The target, aconitate hydratase from Bacillales: MIHCSDRQFVHELIVFELAIRTLKYDFSLLPTFKMHRFYAHMLEQFVESLRIEYAICKKLLAKKGIRLAQFVKVDAYFCDVRLVTAGEELTIRYANQALKIAVEELLFKKLKNESLFPKKHL

The starting antibody Fv: VH: EVQLVQSGAEVKKPGSSVKVSCKASGGTFSSYAISWVRQAPGQGLEWMGVIFPRYDVSNYAQKFQGRVTITADESTSTAYMELSSLRSEDTAVYYCARSRGRLSRPFDFYYWGQGTLVTVSS VL: NFMLTQPHSVSESPGKTVTISCTRSSGSIGSSKVQWYQQRPGSAPTTVIYDNNKRPSGVPDRFSGSIDSSSNSASLTISGLKTEDEADYYCQSADNPLLIAVFGGGTKLTVL

The predicted pose of the binder on its target:
């Protein structure tokens, strides 16, 4: 059973994981683009940022005995996210479109809050 | 402007504990990682641990696991490092350091406190 | 985890070039960013290189950083060496999945 106060962090972890997976897939397609070095530089920094926040969220949940185990496709509309907590397996069903929207919202929020280019040094 | 101001020098007996404070000014306190780094006389820099105040997540170097506790108080923009079971080899200058980047670059130690000398003598 | 190994000391004459190495013991040097810090006696460290090869504002362009994947190392190069460059220098990197930072042992630079 996942405590109510932890459910938002579980959701954030799931969305971080999917965002990273999605960007890694898109990264694998970049060599077919003329400006691939530019895009790769931008995406690499963005993905690195997401991985660090993912690691922080993962550590928070690991201290509570919660880890993400697996995404399982159910059909064209749903997937199941399997978690392990205190020796139990828990499954959360997501609508695929809800996850896509959450990932997009995360990415746009991160874009607004972080420069994709080097900042002037202090 | 970012400033980190640490508490004053301390003299401690073996077996006791010390708690060093690090007050941050400038910028949003919770958006940045705070690390603690120590330096024994004539020795190099040694990373002790970090806190991510936004998540209330701390992480420690294995050498200090079980003896160090790093905390933060957002209302006062202050981080704390407490080291217990002090020994003579814990005599060192203790620094707090803040990342320049937000959580995406937590270990770029651009801002440093002035250091706090902790002397452990029998 | 990994260690970062630096030479204990290096020395060189004013006007010359010195290179300080930083070798990573396990895992790739390129798996995370490398920082370089300068520390004078009695002072807190200051950053001279961040993100492998970038200089903070105010750091002279005679300071440069590089990565060499074949030797699994980072290097700090100081050209046109000046007497005020005499200090201790530390490399530093991280294991981002484990959320830990690692400092090299430090190098004392003497300018003769």
């Amino acid at each position: 059973m996942i405590h109510c106060s932890d459910r938002q962090f579980v959701h954030e972890l799931i969305v971080f994981e999917l965002a990273i997976r999605t960007l890694k897939y898109d990264f694998s397609l970049l060599p077919t683009f003329k400006m691939h070095r530019f895009y790769a530089h931008m995406l690499e920094q963005f993905v690195e940022s997401l991985r660090i926040e993912y690691a922080i969220c993962k550590k928070l949940l690991a201290k509570k005995g919660i880890r993400l185990a697996q995404f399982v496709k159910v059909d064209a509309y749903f997937c199941d996210v399997r978690l392990v907590t205190a020796g139990e397996e828990l499954t959360i069903r997501y609508a695929n479109q809800a996850l896509k929207i959450a990932v997009e919202e995360l990415l746009f929020k991160k874009l607004k809050n972080e420069s994709l280019f080097p900042k002037k040094h202090l | 402007e970012v400033q980190l101001v640490q508490s004053g020098a301390e003299v401690k007996k073996p077996g006791s504990s010390v708690k060093v404070s690090c007050k941050a000014s400038g910028g949003t306190f919770s958006s940045y990682a705070i690390s603690w780094v120590r330096q024994a006389p004539g020795q190099g820099l040694e990373w002790m641990g970090v806190i991510f105040p936004r998540y209330d997540v701390s992480n420690y170097a294995q050498k200090f696991q079980g003896r160090v506790t790093i905390t933060a108080d957002e209302s006062t923009s202050t981080a704390y490092m407490e080291l217990s079971s002090l020994r003579s080899e814990d005599t060192a200058v203790y620094y707090c350091a803040r990342s320049r980047g937000r959580l995406s670059r937590p270990f770029d130690f651009y801002y440093w406190g002035q250091g706090t000398l902790v002397t452990v003598s029998s | 985890n990994f260690m970062l190994t630096q030479p204990h000391s290096v020395s060189e004459s004013p006007g010359k070039t010195v290179t300080i190495s930083c070798t990573r013991s396990s895992g790739s040097i390129g798996s995370s960013k490398v920082q370089w810090y300068q520390q004078r006696p009695g002072s807190a460290p200051t950053t001279v290189i961040y993100d492998n090869n970038k200089r903070p504002s105010g750091v002279p362009d005679r300071f440069s950083g590089s990565i060499d994947s074949s030797s699994n190392s980072a290097s700090l190069t100081i050209s046109g060496l000046k007497t005020e460059d005499e200090a201790d220098y530390y490399c530093q990197s991280a294991d981002n999945p484990l959320l830990i930072a690692v400092f090299g042992g430090g190098t004392k630079l003497t300018v003769l």

The site centred on a target helix with a hydrophobic strip (I52, A55, I56, L60) bordered by charged residues such as E48 and K59. At the start, CDR-H2, CDR-H3 and CDR-L3 all rested on this strip. Binder residues are marked heavy or light, all others are the target's, and numbering is sequential along each chain. Every structure and change in binding here was computed, and none was measured.

## Step 1: light K33R and N96D

In CDR-L1, light K33 only grazed target E48, while light N96 in CDR-L3 lay against I52. For the variant with both swaps, predicted affinity rose over the starting design, making it the running best.

Light R33 packed against E48 and formed a salt bridge, plausibly helped by arginine's longer reach. Light D96 kept the I52 contact but put a negative charge near E48. Their separate contributions were unclear.

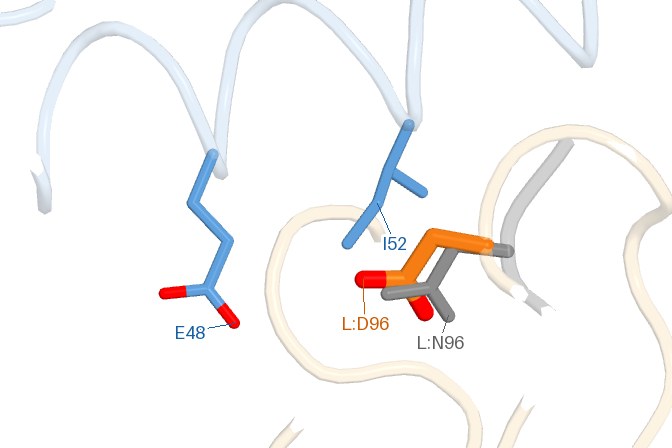
Light N96D beside target E48 and I52, with the old side chain gray, the new one orange and target residues blue. Here and below, any dashes link polar atoms that lie close in one sampled model; the text goes by what most predictions agree on, which may be fewer bonds.

## Step 2: heavy F52Y, light D96M

Heavy F52 in CDR-H2 sat on I56, and light D96 on I52. The predicted verdict was a large setback, and both swaps were dropped.

The complex could not be modelled with confidence, so there were no new contacts to interpret. Either the added hydroxyl beside the strip or the longer, uncharged methionine could have been responsible.

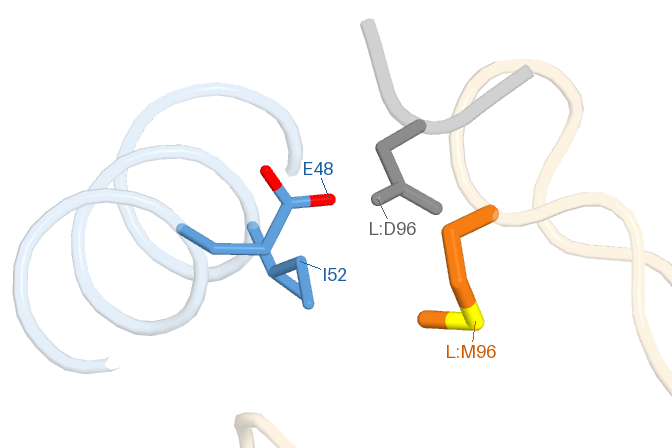
Light D96M with target E48 and I52.

## Step 3: heavy R54K and F107W

Neither heavy R54 in CDR-H2 nor heavy F107 in CDR-H3 had a consistent partner on the target. Once both were swapped, the modelled interaction was strengthened, and this became the running best.

Heavy K54 still made no lasting contact, and heavy W107 just brushed I52. The larger ring may have extended the hydrophobic surface, but these contacts hardly explained the gain.

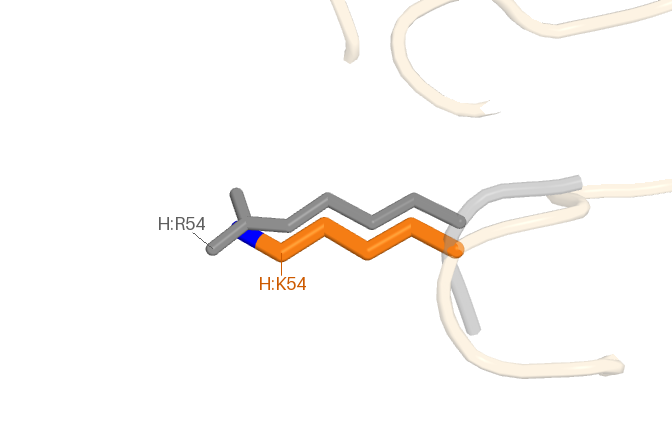
Heavy R54K, with no target residue near enough to draw.

## Step 4: heavy N59Y and D108E

Heavy N59 lay against target K59 and hydrogen-bonded to it, while heavy D108 had no regular contact. The swaps left the binder neither tighter nor looser in the prediction, so the running best stood.

Heavy Y59 kept the packing without the hydrogen bond. Elsewhere, packing was gained at I52 and E53 and lost at F9 and K59, suggesting a roughly even trade.

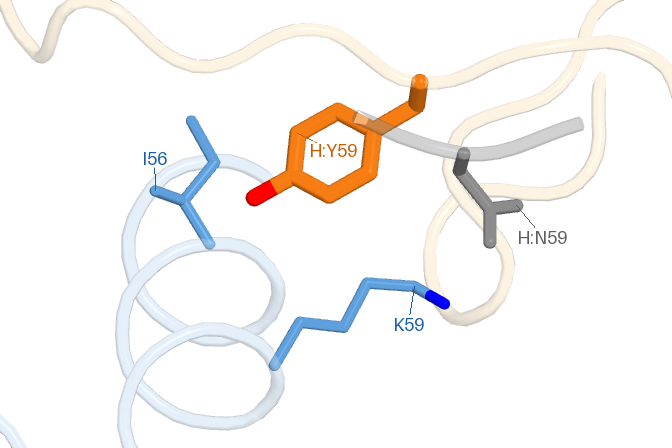
Heavy N59Y with target I56 and K59.

## Step 5: heavy D56Y and S58W

In CDR-H2, heavy D56 had no stable contact and heavy S58 skimmed K59. In the model, the two aromatics rendered the binder less sticky toward the target, and they were not kept.

Heavy W58 leaned on K63, which heavy Y56 also touched lightly. The added contacts did not explain the loss, though removing an acid near the target's lysines may have cost some attraction.

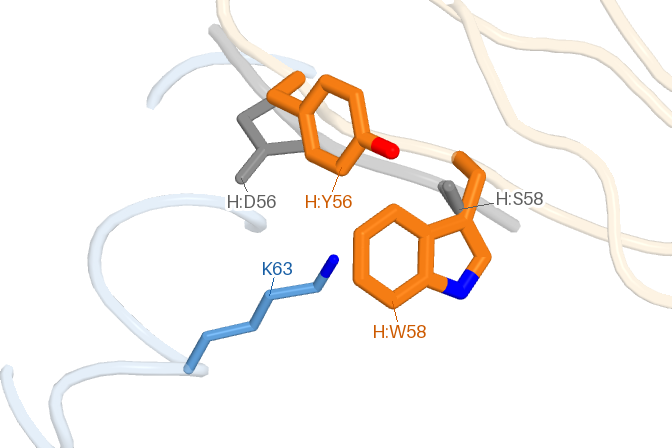
Heavy S58W and D56Y with target K63.

## Step 6: heavy P106A, light D96N

Heavy P106 in CDR-H3 and light D96 both rested on I52. For this variant, computed affinity fell relative to the running best, which stayed in place.

Light N96 held I52 and hydrogen-bonded to E48, but heavy A106 scarcely reached I52, and the binder shifted on the target. Proline offers both a packing surface and a rigid backbone, and losing those may have outweighed the new bond.

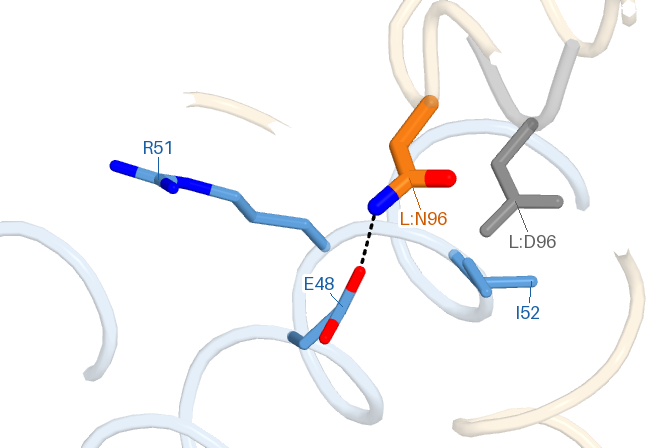
Light D96N with target E48, R51 and I52.

## Step 7: light D96N and P97D

Light D96 lay on I52, and its neighbour light P97 had only a glancing contact with A55. The prediction amounted to a neutral change, and neither swap was carried forward.

Light N96 again hydrogen-bonded to E48, while light D97 formed a salt bridge with R51. Moving the acid one position along may have preserved the loop's attraction to that arginine.

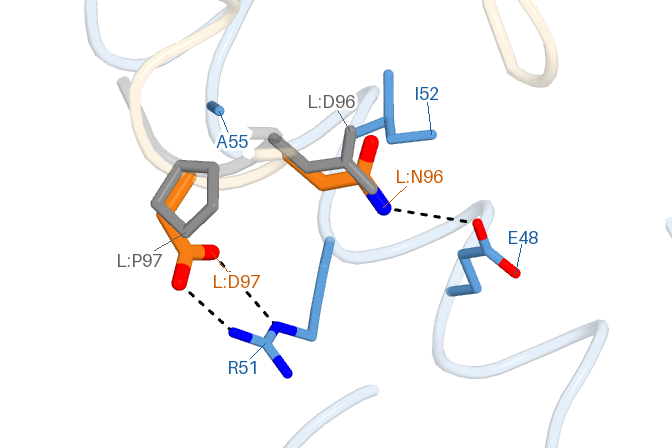
Light D96N and P97D with target E48, R51, I52 and A55.

## Step 8: heavy V57Q, light R33P

Heavy V57 packed against I56, K59 and L60, and light R33 held its salt bridge to E48. Once the swaps were made, the predicted interaction stayed about as in the running best, which was retained.

Heavy Q57 kept I56 and L60 and added a hydrogen bond to K63, whereas light P33 lost hold of the target. A gain on one chain may have cancelled a loss on the other.

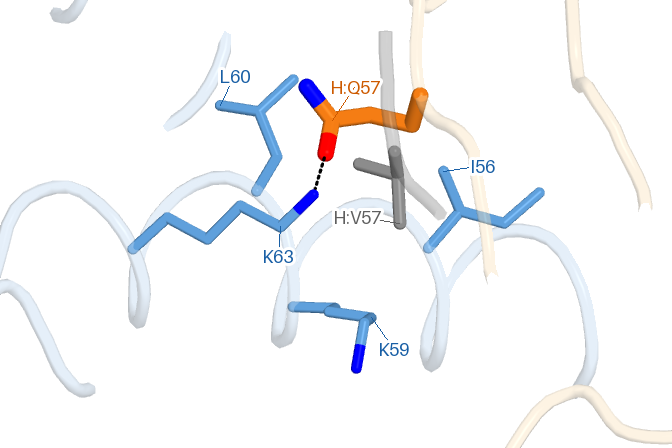
Heavy V57Q with target I56, K59, L60 and K63.

## Step 9: heavy V57Q, light K54H

Heavy V57 again started on I56, K59 and L60. Light K54 in CDR-L2 grazed P118, in the target's C-terminal tail. This pair made a tighter predicted binder and became the running best.

Heavy Q57 repeated its K63 hydrogen bond, and light H54 lightly touched P118 and K119. Glutamine probably suited the strip's edge because its methylenes could pack while its amide reached the lysine. This time light R33 was intact, although the histidine may also have contributed.

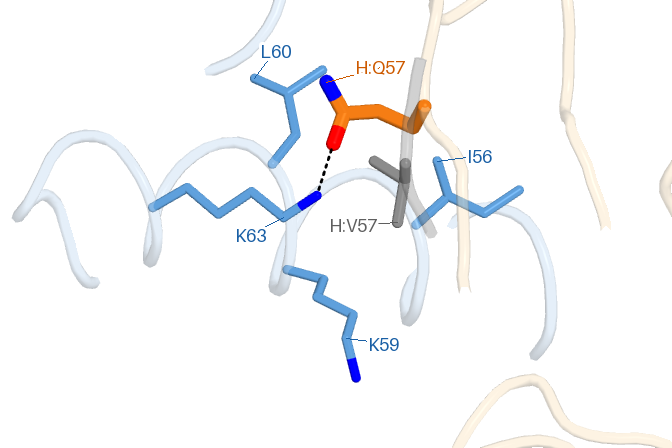
Heavy V57Q among target I56, K59, L60 and K63.

## Step 10: light D96N and P97N

By now light D96 packed against R51 and I52 and formed a salt bridge with R51, while light P97 still brushed A55. The two asparagines rendered the modelled binder less sticky and were discarded.

Light N96 kept only I52, and light N97 just reached K59. Heavy W107 and light L99 also came off I52. Unlike in step 7, no replacement acid was available for R51, a plausible reason for the difference.

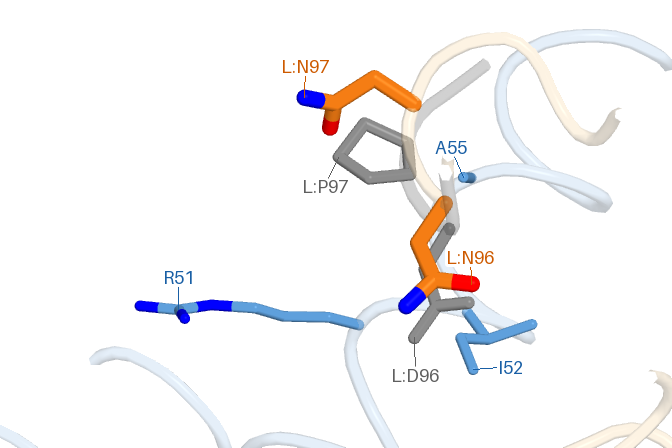
Light D96N and P97N with target R51, I52 and A55.

## Step 11: heavy R105K, light D96I

Heavy R105 in CDR-H3 had a hydrogen bond to Q45 and a salt bridge to E48. Light D96 paired with R51 and touched I52. For this variant, predicted affinity fell sharply, leaving the running best unchanged.

Heavy K105 kept the Q45 bond and light I96 kept the packing, but both salt bridges vanished, along with two other contacts to I52. Packing at light 96 apparently could not make up for the lost charge pairs.

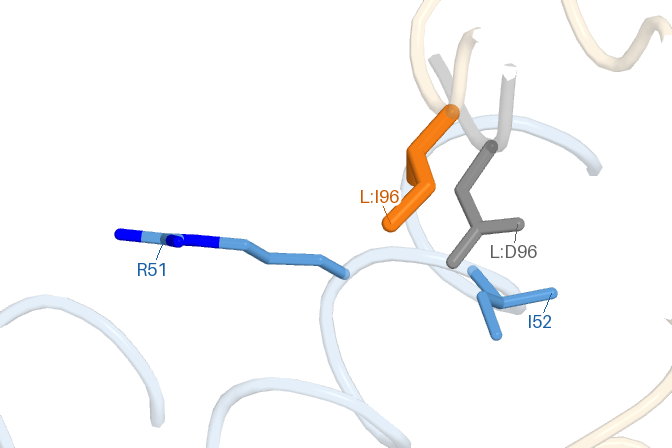
Light D96I with target R51 and I52.

## Step 12: heavy N59D and R105M

Heavy N59 hydrogen-bonded to K59, and heavy R105 engaged Q45 and E48. The computed result was a setback, so neither swap stayed.

Heavy D59 gained a salt bridge with K59, but heavy M105 found no lasting partner. Methionine cannot reproduce arginine's polar contacts, and their loss probably outweighed the new bridge.

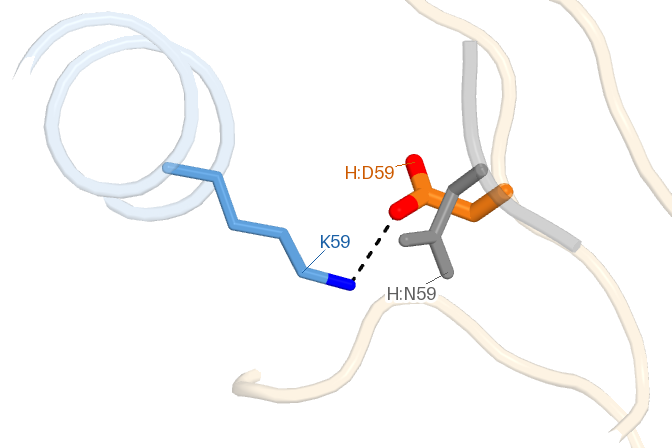
Heavy N59D with target K59.

## Step 13: heavy N59Y, light H54Q and R55V

Heavy N59 was bonded to K59, light H54 skimmed P118 and K119, and light R55 had no consistent contact. With all three swapped, the predicted interaction was strengthened, giving a new running best.

Light Q54 packed against P118 and hydrogen-bonded to the K119 backbone, light V55 grazed K120, and heavy Y59 lay on K59. Heavy R105 also reached the L116 backbone. Since heavy N59Y had been part of a neutral pair in step 4, a better grip on the tail seemed the likelier explanation.

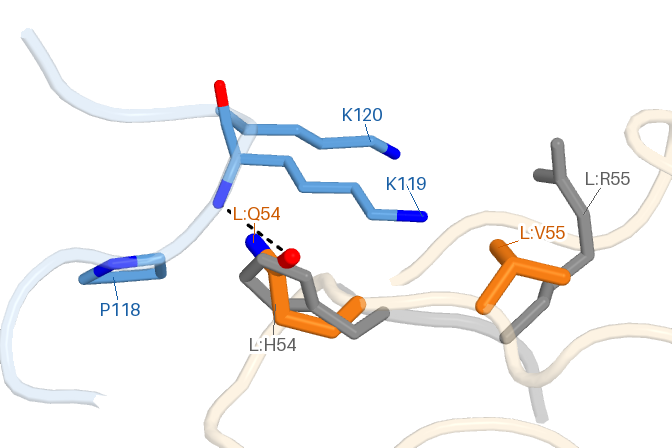
Light H54Q and R55V with target P118, K119 and K120.

## Step 14: heavy Q57V and Y59N, light D96Y

Heavy Q57 touched I56, L60 and K63, heavy Y59 lay on K59, and light D96 on I52. These swaps made a far looser predicted binder and were rejected.

Heavy N59 regained its K59 hydrogen bond, but heavy V57 touched only K59 and L60, and heavy K54 and Y55 lost polar contacts with E53. Light Y96 packed against E48 and I52. Both restored heavy residues had featured in earlier running bests, so suspicion fell mainly on the bulky light Y96, though it was never tested alone.

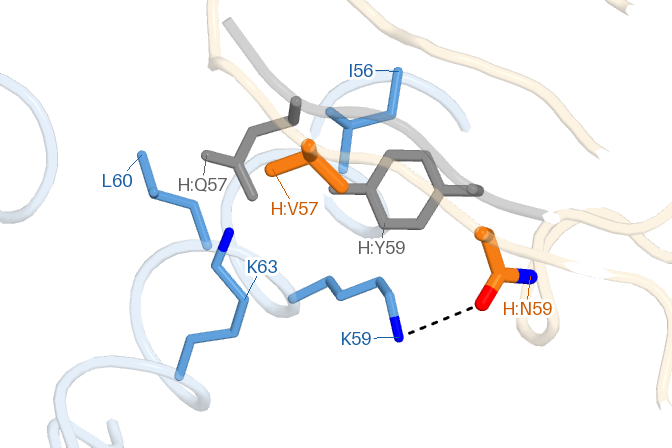
Heavy Q57V and Y59N with target I56, K59, L60 and K63.

## The overall best and its lessons

The best design came from step 13, with predicted binding far better than at the start. It carried heavy R54K, V57Q, N59Y and F107W, plus light K33R, K54Q, R55V and N96D.

Its sequence: VH: EVQLVQSGAEVKKPGSSVKVSCKASGGTFSSYAISWVRQAPGQGLEWMGVIFPKYDQSYYAQKFQGRVTITADESTSTAYMELSSLRSEDTAVYYCARSRGRLSRPWDFYYWGQGTLVTVSS VL: NFMLTQPHSVSESPGKTVTISCTRSSGSIGSSRVQWYQQRPGSAPTTVIYDNNQVPSGVPDRFSGSIDSSSNSASLTISGLKTEDEADYYCQSADDPLLIAVFGGGTKLTVL

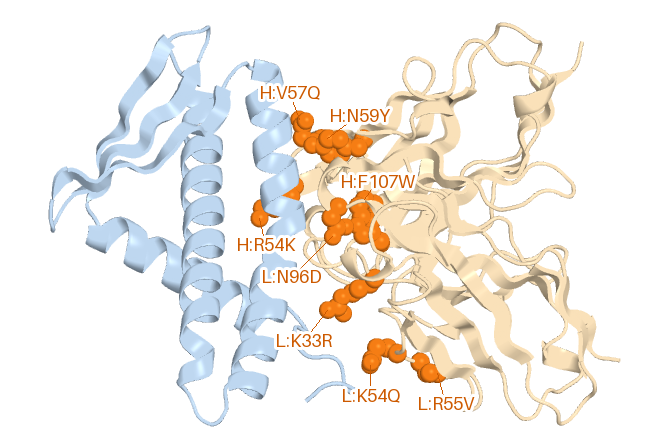
The whole final complex, with the target pale blue, the binder pale orange and side chains that differ from the start as orange spheres.

The predictions favored hydrophobic cover for target I52 and I56, supplied by heavy F52, Y55, P106 and W107 and light L99. Around that core they favored long polar side chains: heavy K54 for E53, heavy Q57 for K63, and light R33 and heavy R105 for the Q45 and E48 end. The tail was held largely by hydrogen bonds, including backbone contacts from heavy R102, heavy R105 and light Q54.

At light 96 they favored a small acid. Every variant with methionine, isoleucine or tyrosine there fared far worse, and a return to asparagine broke even only with an acid next door. They also argued against shrinking heavy P106, replacing heavy R105, or placing aromatics at heavy 56 and 58. Since swaps always came in groups, each of these preferences remained an inference.